Interviewer: The target is the archaeal prefoldin subunit alpha, with this sequence: MSSQESGESLEEAVQNLQYMQQVYQNQYTTISREINAVMDYINELNAAKTSMEKFERIKNSNILSPIGSSIFISAKATEEAKVLVGVGGGYLIEKEIAKAIEYLSSRIEMHTKNMQELMKARSKAEDAMFEISTKLDKILKQA

The starting nanobody is: DVQLQASGGGSVQAGGSLRLSCVASQNLLTMISTGWYRQVPGSQRERVALIEGQYKIYAGSVEGRFTISRDNAKNSIYLQMNNLKPEDSAVYYCRAGKGTNYWGQGTQVTVSS

Predicted structure:
């Protein structure tokens, strides 16, 4: 592998490996950003679900509703336990608390599966970068 | 740099169980793609299980038999391996990282027929 043709072929191989490493690095970064966004959204959904599961403790009680700038208004949670749930496209649908919990649980499950697929995709990019680094290291040690 | 120390390997009959442990020198909460890989001599390392936050993924060949877990207070991850098969025999490595990989030194698992 020391001929002029081998040297030129080796240089082309290094350039191709470096290019592919950059491609996988970009995929890694993009997927990591999306994972963080999906995790944040799942955490929001879980917080809402937890609040709804505890709703019986706040029925007909006084609550403080934030209106901004650390200013709160006193309100009363009514006995009629319905909530407005965002279902996409900017639409809100009124639901009984039990049905809202079922809806949120379904959404959490869907996004959890999405999260798992994103983790798999990122892991593949990491594995590819590791393999490329190994190949580059072997080539550079031989040179 | 993160140092990882894997332990818990050994020899076991098929159908048996082992529990692998990996202790990190630094906080694992800030690391991604934390988990376990395995390697048979002459083959590439293969992903066995990863954990990030509460989310877990498994290789198809181990799903339902292996369980990954994490103890953040001890900076440790674990792999519970049940119903072991001879094809599970390998050196198991723990891993953590953010694009830069930190690997443990590996622990041998041998499953006899």
């Amino acid at each position: 592998m020391s001929s002029q043709e081998s040297g030129e072929s080796l240089e082309e191989a290094v350039q191709n490996l470096q290019y592919m490493q950059q491609v996988y690095q970009n995929q890694y970064t993009t997927i990591s950003r999306e994972i963080n966004a999906v995790m944040d959204y799942i955490n929001e959904l879980n917080a809402a679900k937890t609040s709804m599961e505890k709703f019986e403790r706040i029925k007909n009680s006084n609550i403080l509703s934030p209106i901004g700038s650390s200013i709160f208004i006193s309100a009363k949670a009514t006995e009629e336990a319905k909530v407005l749930v965002g279902v996409g496209g900017g639409y809100l649908i009124e639901k009984e608390i039990a049905k809202a919990i079922e809806y949120l649980s379904s959404r959490i499950e869907m996004h959890t599966k999405n999260m798992q697929e994103l983790m798999k995709a990122r892991s593949k990019a990491e594995d590819a970068m590791f393999e490329i680094s190994t190949k580059l290291d072997k080539i550079l040690k031989q040179a | 740099d993160v140092q990882l120390q894997a332990s818990g390997g050994g020899s076991v009959q098929a159908g048996g169980s082992l529990r692998l442990s990996c202790v990190a020198s630094q906080n694992l909460l800030t690391m991604i793609s934390t988990g376990w890989y395995r390697q048979v001599p002459g083959s590439q390392r293969e992903r066995v299980a990863l954990i990030e936050g509460q989310y877990k993924i498994y290789a198809g060949s181990v799903e339902g038999r292996f369980t990954i877990s994490r103890d953040n207070a001890k900076n440790s991850i674990y792999l519970q391996m049940n119903n072991l098969k001879p094809e599970d025999s390998a050196v198991y490595y723990c891993r953590a990282g953010k694009g830069t990989n930190y690997w443990g030194q590996g622990t041998q698992v041998t499953v006899s027929s």

Designer: All structures and outcomes here are computed predictions, with no experimental check behind them.

Interviewer: With each chain numbered sequentially, the first candidate makes L50A and I51K in the binder's CDR2. What do they do?

Designer: Both original residues graze target M119, and L50 also brushes target S123. Predicted binding is reduced, and no reliable pose emerges. Losing hydrophobic side chains here may unsettle CDR2, though either edit could be responsible. The starting design stays.

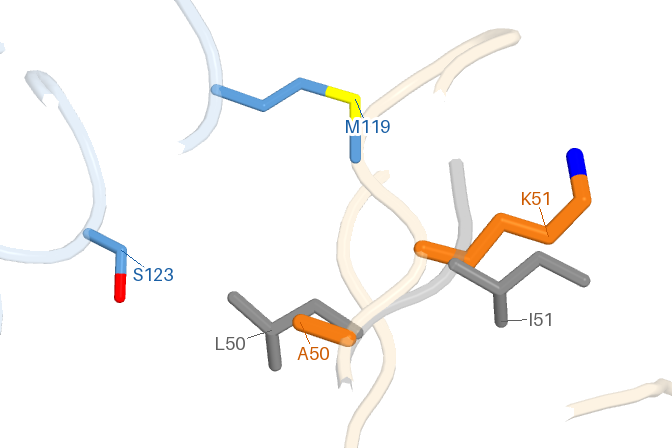
L50A and I51K are laid onto the earlier pose, with old side chains in gray, new ones in orange and target M119 and S123 in blue. In every panel, a dashed line is a polar contact in that particular model; only those that persist from model to model count as bonds in the text.

Interviewer: What about I32P in CDR1 together with L50Y?

Designer: Binder I32 rests against target Y28 and R122, while L50 lightly contacts target M119 and S123. This candidate is a poorer predicted binder, and its placement is uncertain. Proline might distort the loop, or tyrosine might crowd the interface.

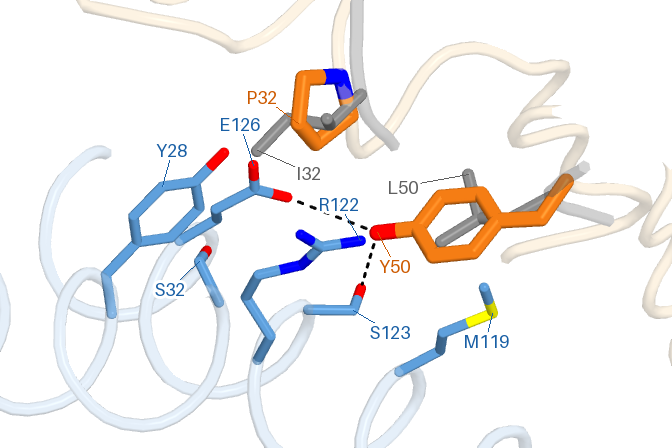
I32P and L50Y are shown with target Y28, M119, R122 and S123.

Interviewer: And R95H with K98L, in CDR3?

Designer: Binder R95 lies against target E126 and forms a salt bridge with it, while K98 just reaches target Y28. The pair is predicted to be deleterious, leaving no dependable pose. Histidine is shorter and mostly uncharged, so a lost salt bridge is plausible, but K98L may contribute too.

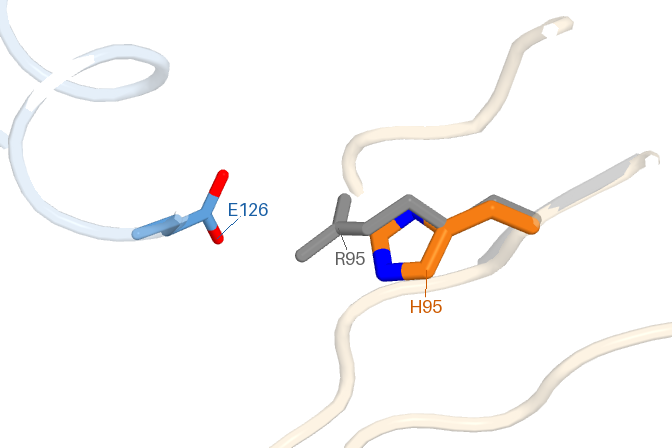
R95H is overlaid on the earlier pose beside target E126.

Interviewer: How does the single CDR2 edit I57F fare?

Designer: The isoleucine sits against Q116, M119 and K120 on a target helix. With phenylalanine the modelled interaction gets weaker. Its contacts cannot be assigned with confidence, but a rigid ring may fit poorly where a branched aliphatic side chain lies comfortably.

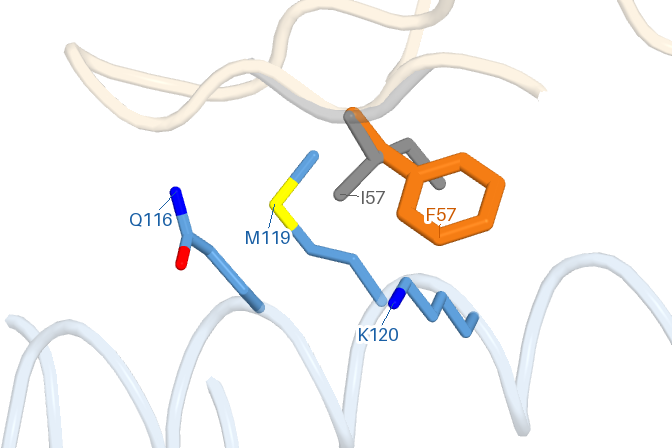
I57F is placed on the earlier pose with target Q116, M119 and K120.

Interviewer: What happens with Y55T, in the same loop?

Designer: The tyrosine spans target M39, I42, T112 and M115. Predicted binding is greatly improved, making this the best design so far. Threonine settles against target M115, Q116 and M119, and binder E52 gains contact with M115, although binder G99 loses its backbone hydrogen bond to target Y28. The smaller residue probably lets CDR2 sit more snugly along the helix.

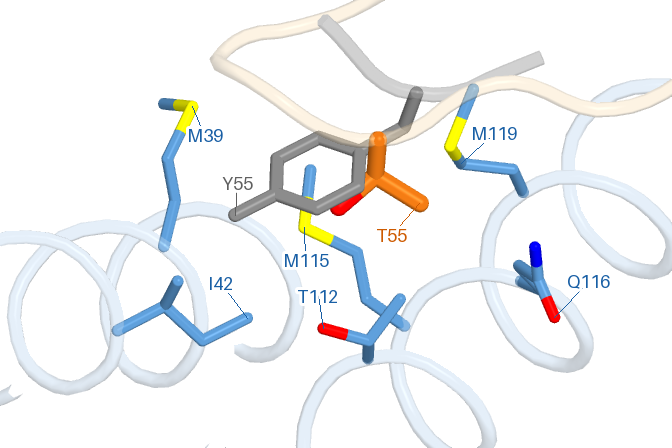
Y55T is shown among target M39, I42, T112, M115, Q116 and M119.

Interviewer: And if that position takes aspartate, T55D?

Designer: Threonine's neighbors are target M115, Q116 and M119. The modelled interaction gets much weaker, with no trustworthy pose. Aspartate is also small, so the likely problem is the cost of stripping water from a charge between methionines. T55 stays.

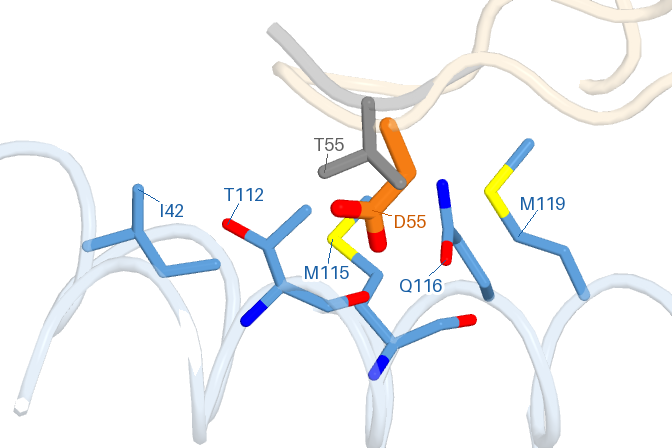
T55D is laid onto the earlier pose near target M115, Q116 and M119.

Interviewer: What does E52Q do in CDR2?

Designer: The glutamate lies along target M115 and M119 and makes a salt bridge with target R122. The edit is predicted to be strongly deleterious, and the binder has no clear placement. Glutamine keeps nearly the same shape without the charge, which suggests that the pairing with R122 matters.

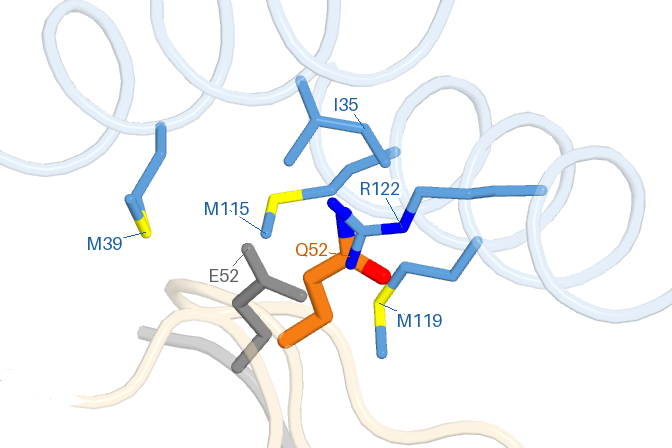
E52Q is overlaid on the earlier pose with target M115, M119 and R122.

Interviewer: How about S33R in CDR1, combined with T55L?

Designer: Binder S33 only skims target R122 and E126 in this design, while T55 contacts target M115, Q116 and M119. The result is a far poorer predicted binder without a reliable pose. Arginine could be repelled by R122, and leucine could be too large for the threonine's place, but the effects cannot be separated.

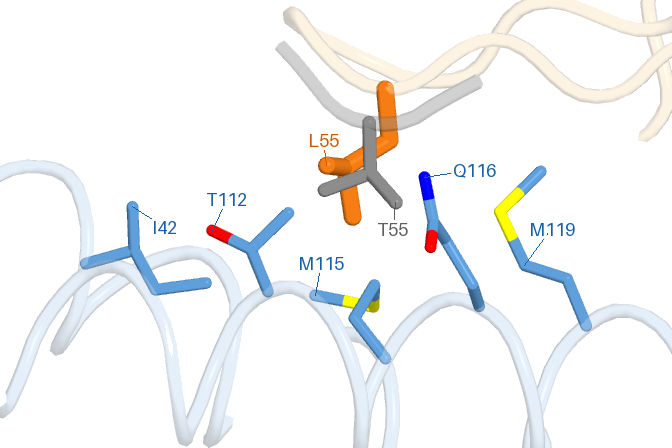
T55L is shown with target M115, Q116 and M119.

Interviewer: What comes of I57V?

Designer: Isoleucine touches target Q116, M119 and K120. Predicted binding is essentially unchanged. Valine reaches the same residues, and binder L50 now rests on target M119. The extra carbon of isoleucine seems dispensable, but the best design so far keeps I57.

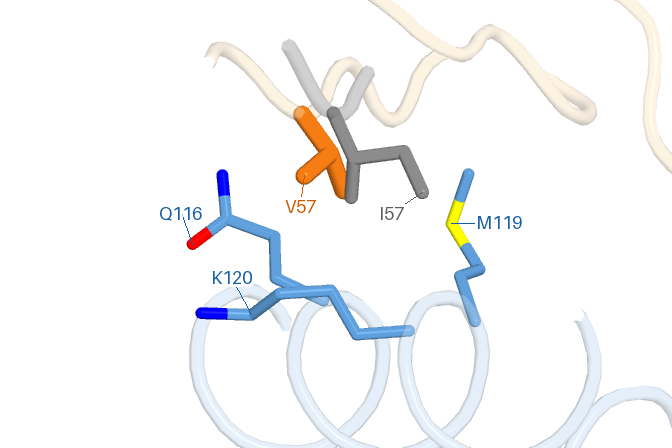
I57V is shown against target Q116, M119 and K120.

Interviewer: And G53R, also in CDR2?

Designer: The glycine makes only glancing contact with target M39. Predicted binding is sharply reduced, and no convincing pose remains. There may be too little room for a long side chain, or the loop may need a backbone shape that glycine adopts most easily.

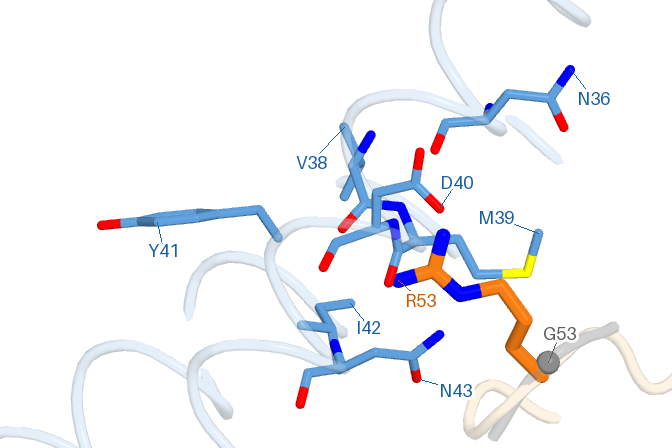
G53R is placed on the earlier pose near target M39, D40, I42 and N43.

Interviewer: Over in CDR3, what is the effect of N101R?

Designer: The asparagine forms a hydrogen bond with target E126. The edit is predicted to be about neutral and is not carried forward. Arginine merely brushes target E126 and F130, so placing opposite charges near each other does not guarantee a salt bridge.

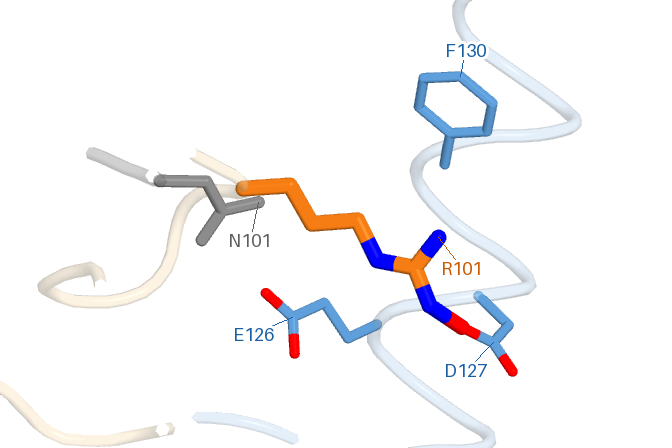
N101R is shown with target E126, D127 and F130.

Interviewer: What about G53F?

Designer: Again the edit replaces a glycine that scarcely reaches target M39. The modelled interaction gets far weaker. Phenylalanine does contact target M39, I42 and M115, but the pose shifts. Binder I32 trades target Y28 for N36 and M39, binder Y37 gains a hydrogen bond to target E126, and binder E52 and T55 both lose target M115. The ring apparently makes room at the expense of the existing fit.

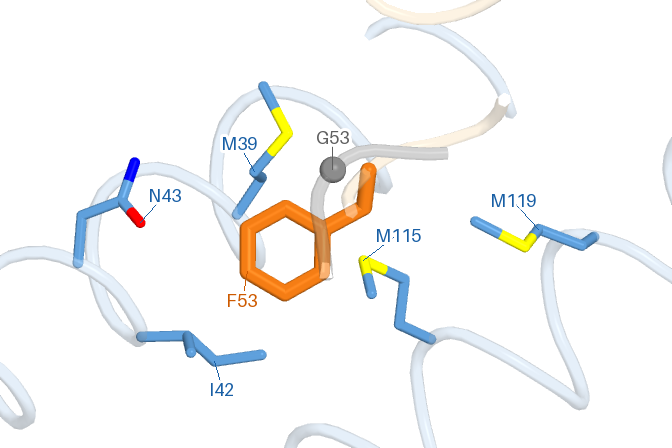
G53F is shown among target M39, I42 and M115.

Interviewer: How does E52Y turn out?

Designer: Glutamate provides the salt bridge to target R122 and the contacts with target M115 and M119. Tyrosine gives a much poorer predicted binder, whose position is unresolved. Like glutamine, it removes the negative charge, which is probably their shared problem.

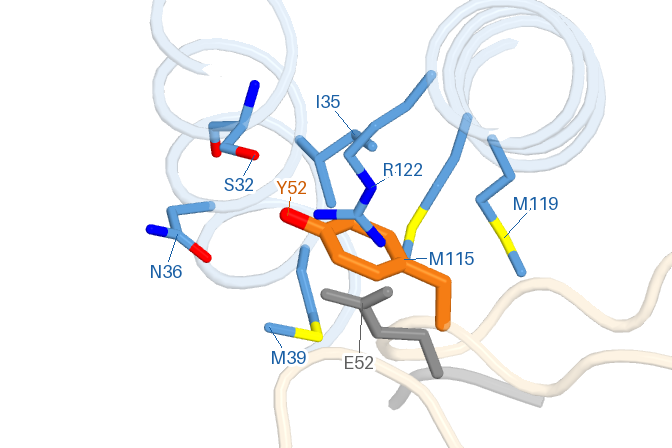
E52Y is laid onto the earlier pose with target M115, M119 and R122.

Interviewer: What does I32E do in CDR1?

Designer: The isoleucine leans on target Y28 and R122. The edit is predicted to be beneficial and joins T55 in the best design so far. Glutamate still lies against R122, now with a salt bridge, and forms a hydrogen bond with Y28. It likely helps by engaging polar groups that isoleucine cannot bond with.

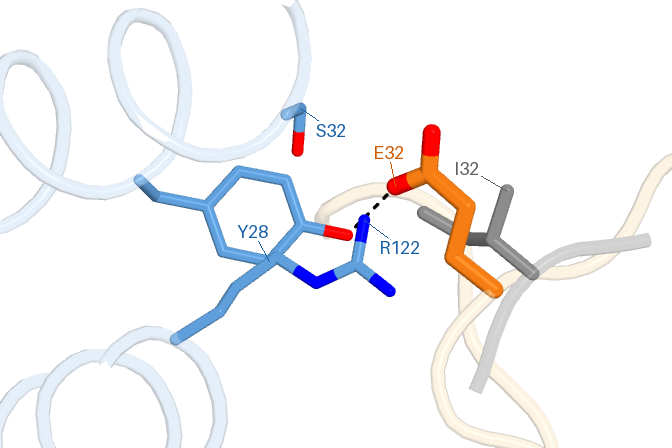
I32E is shown with target Y28, S32 and R122.

Interviewer: With E32 in place, what happens on making T55Y?

Designer: Threonine still sits on target M115, Q116 and M119. Predicted binding is reduced. Tyrosine returns to target M39, I42, T112 and M115, while binder E52 loses its contacts with M115 and M119. This supports the idea that the large ring keeps its neighbor from seating well.

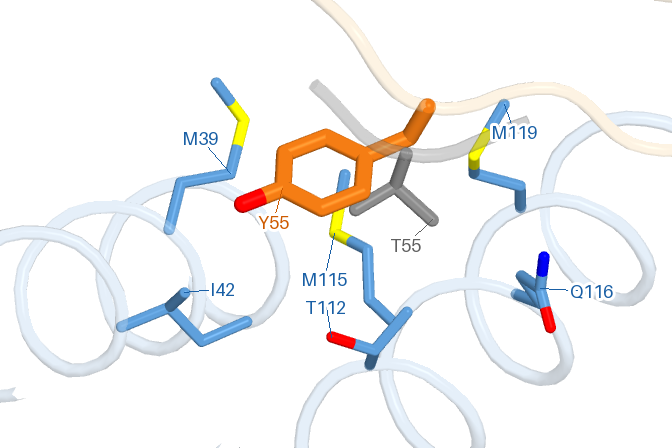
T55Y is shown among target M39, I42, T112, M115 and M119.

Interviewer: And E52D together with I57W?

Designer: Binder E52 contacts target M115, M119 and R122, and I57 contacts target Q116, M119 and K120. The modelled interaction gets weaker, so neither edit is kept. Aspartate preserves the glutamate's contacts, salt bridge included, but tryptophan misses M119. Binder E32 loses its salt bridge to R122, and binder T55 loses Q116. New salt bridges from binder R47 and R95 to target D127, and contact between binder L50 and M119, apparently do not compensate. An aromatic at 57 is a suspect, given I57F, but the shorter acid may also matter.

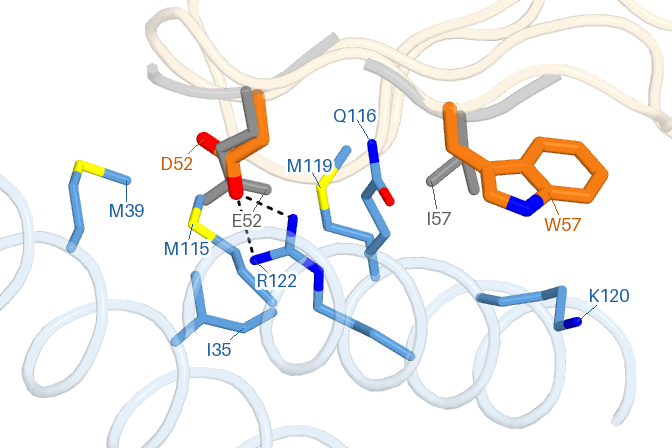
E52D and I57W are shown with target M115, Q116, M119, K120 and R122.

Interviewer: What about R95K and N101I in CDR3?

Designer: Binder R95 has its salt bridge to target E126, while N101 now only grazes target E126 and F130. This candidate is a better predicted binder, and both edits are kept. Lysine retains the salt bridge, and isoleucine nestles against E126 and F130. Binder E32 also gains a backbone hydrogen bond to target R122, and binder Y37 presses against target D127. Hydrophobic contact with F130 is a plausible reason, though neither edit is tested alone.

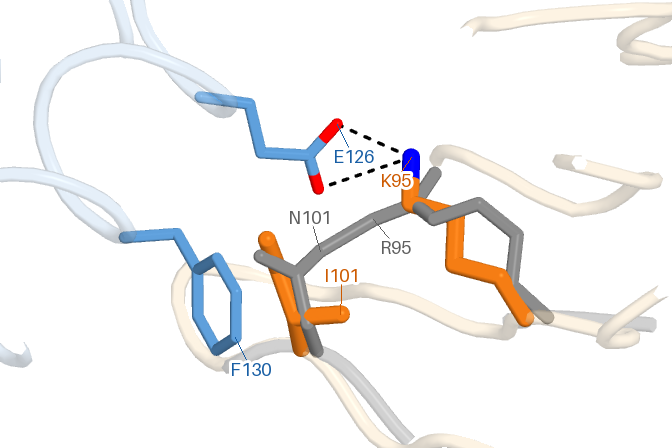
R95K and N101I are shown beside target E126 and F130.

Interviewer: Which design is best overall?

Designer: That last candidate, which carries I32E, Y55T, R95K and N101I. Its predicted binding is greatly improved over the start, and its interface is modelled with confidence.

Its sequence is: DVQLQASGGGSVQAGGSLRLSCVASQNLLTMESTGWYRQVPGSQRERVALIEGQTKIYAGSVEGRFTISRDNAKNSIYLQMNNLKPEDSAVYYCKAGKGTIYWGQGTQVTVSS

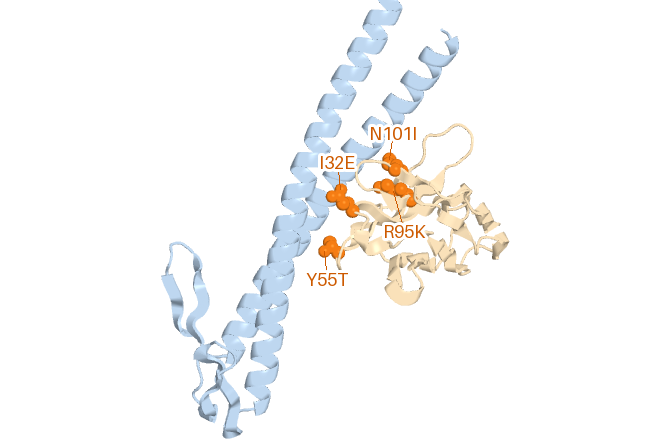
The whole final complex has the target in pale blue and the binder in pale orange, with side chains that differ from the start as orange spheres.

Interviewer: So what does this target want from a binder?

Designer: The predictions favor matching the changing chemistry along one target helix. Around target M115, Q116, M119 and K120, they favor compact CDR2 side chains: threonine at 55, the largest single gain, isoleucine or valine at 57, and glycine kept at 53. Target R122 is best met by glutamates at binder 52 and 32, with the latter also reaching target Y28. Further along, target E126 pairs with lysine or arginine at binder 95, and target F130 is covered by binder I101 and W103. The binder's framework adds hydrogen bonds from Y37, Q44 and R47 to target D127, E131 and S123 respectively, though no edit tests them.

The predictions argue against removing the charge at binder 52, putting a large residue at 53, using aspartate or tyrosine at 55, or placing an aromatic at 57. Bulky CDR2 residues can make contacts of their own while costing their neighbors theirs, so the modelled interaction is strongest when the whole loop fits.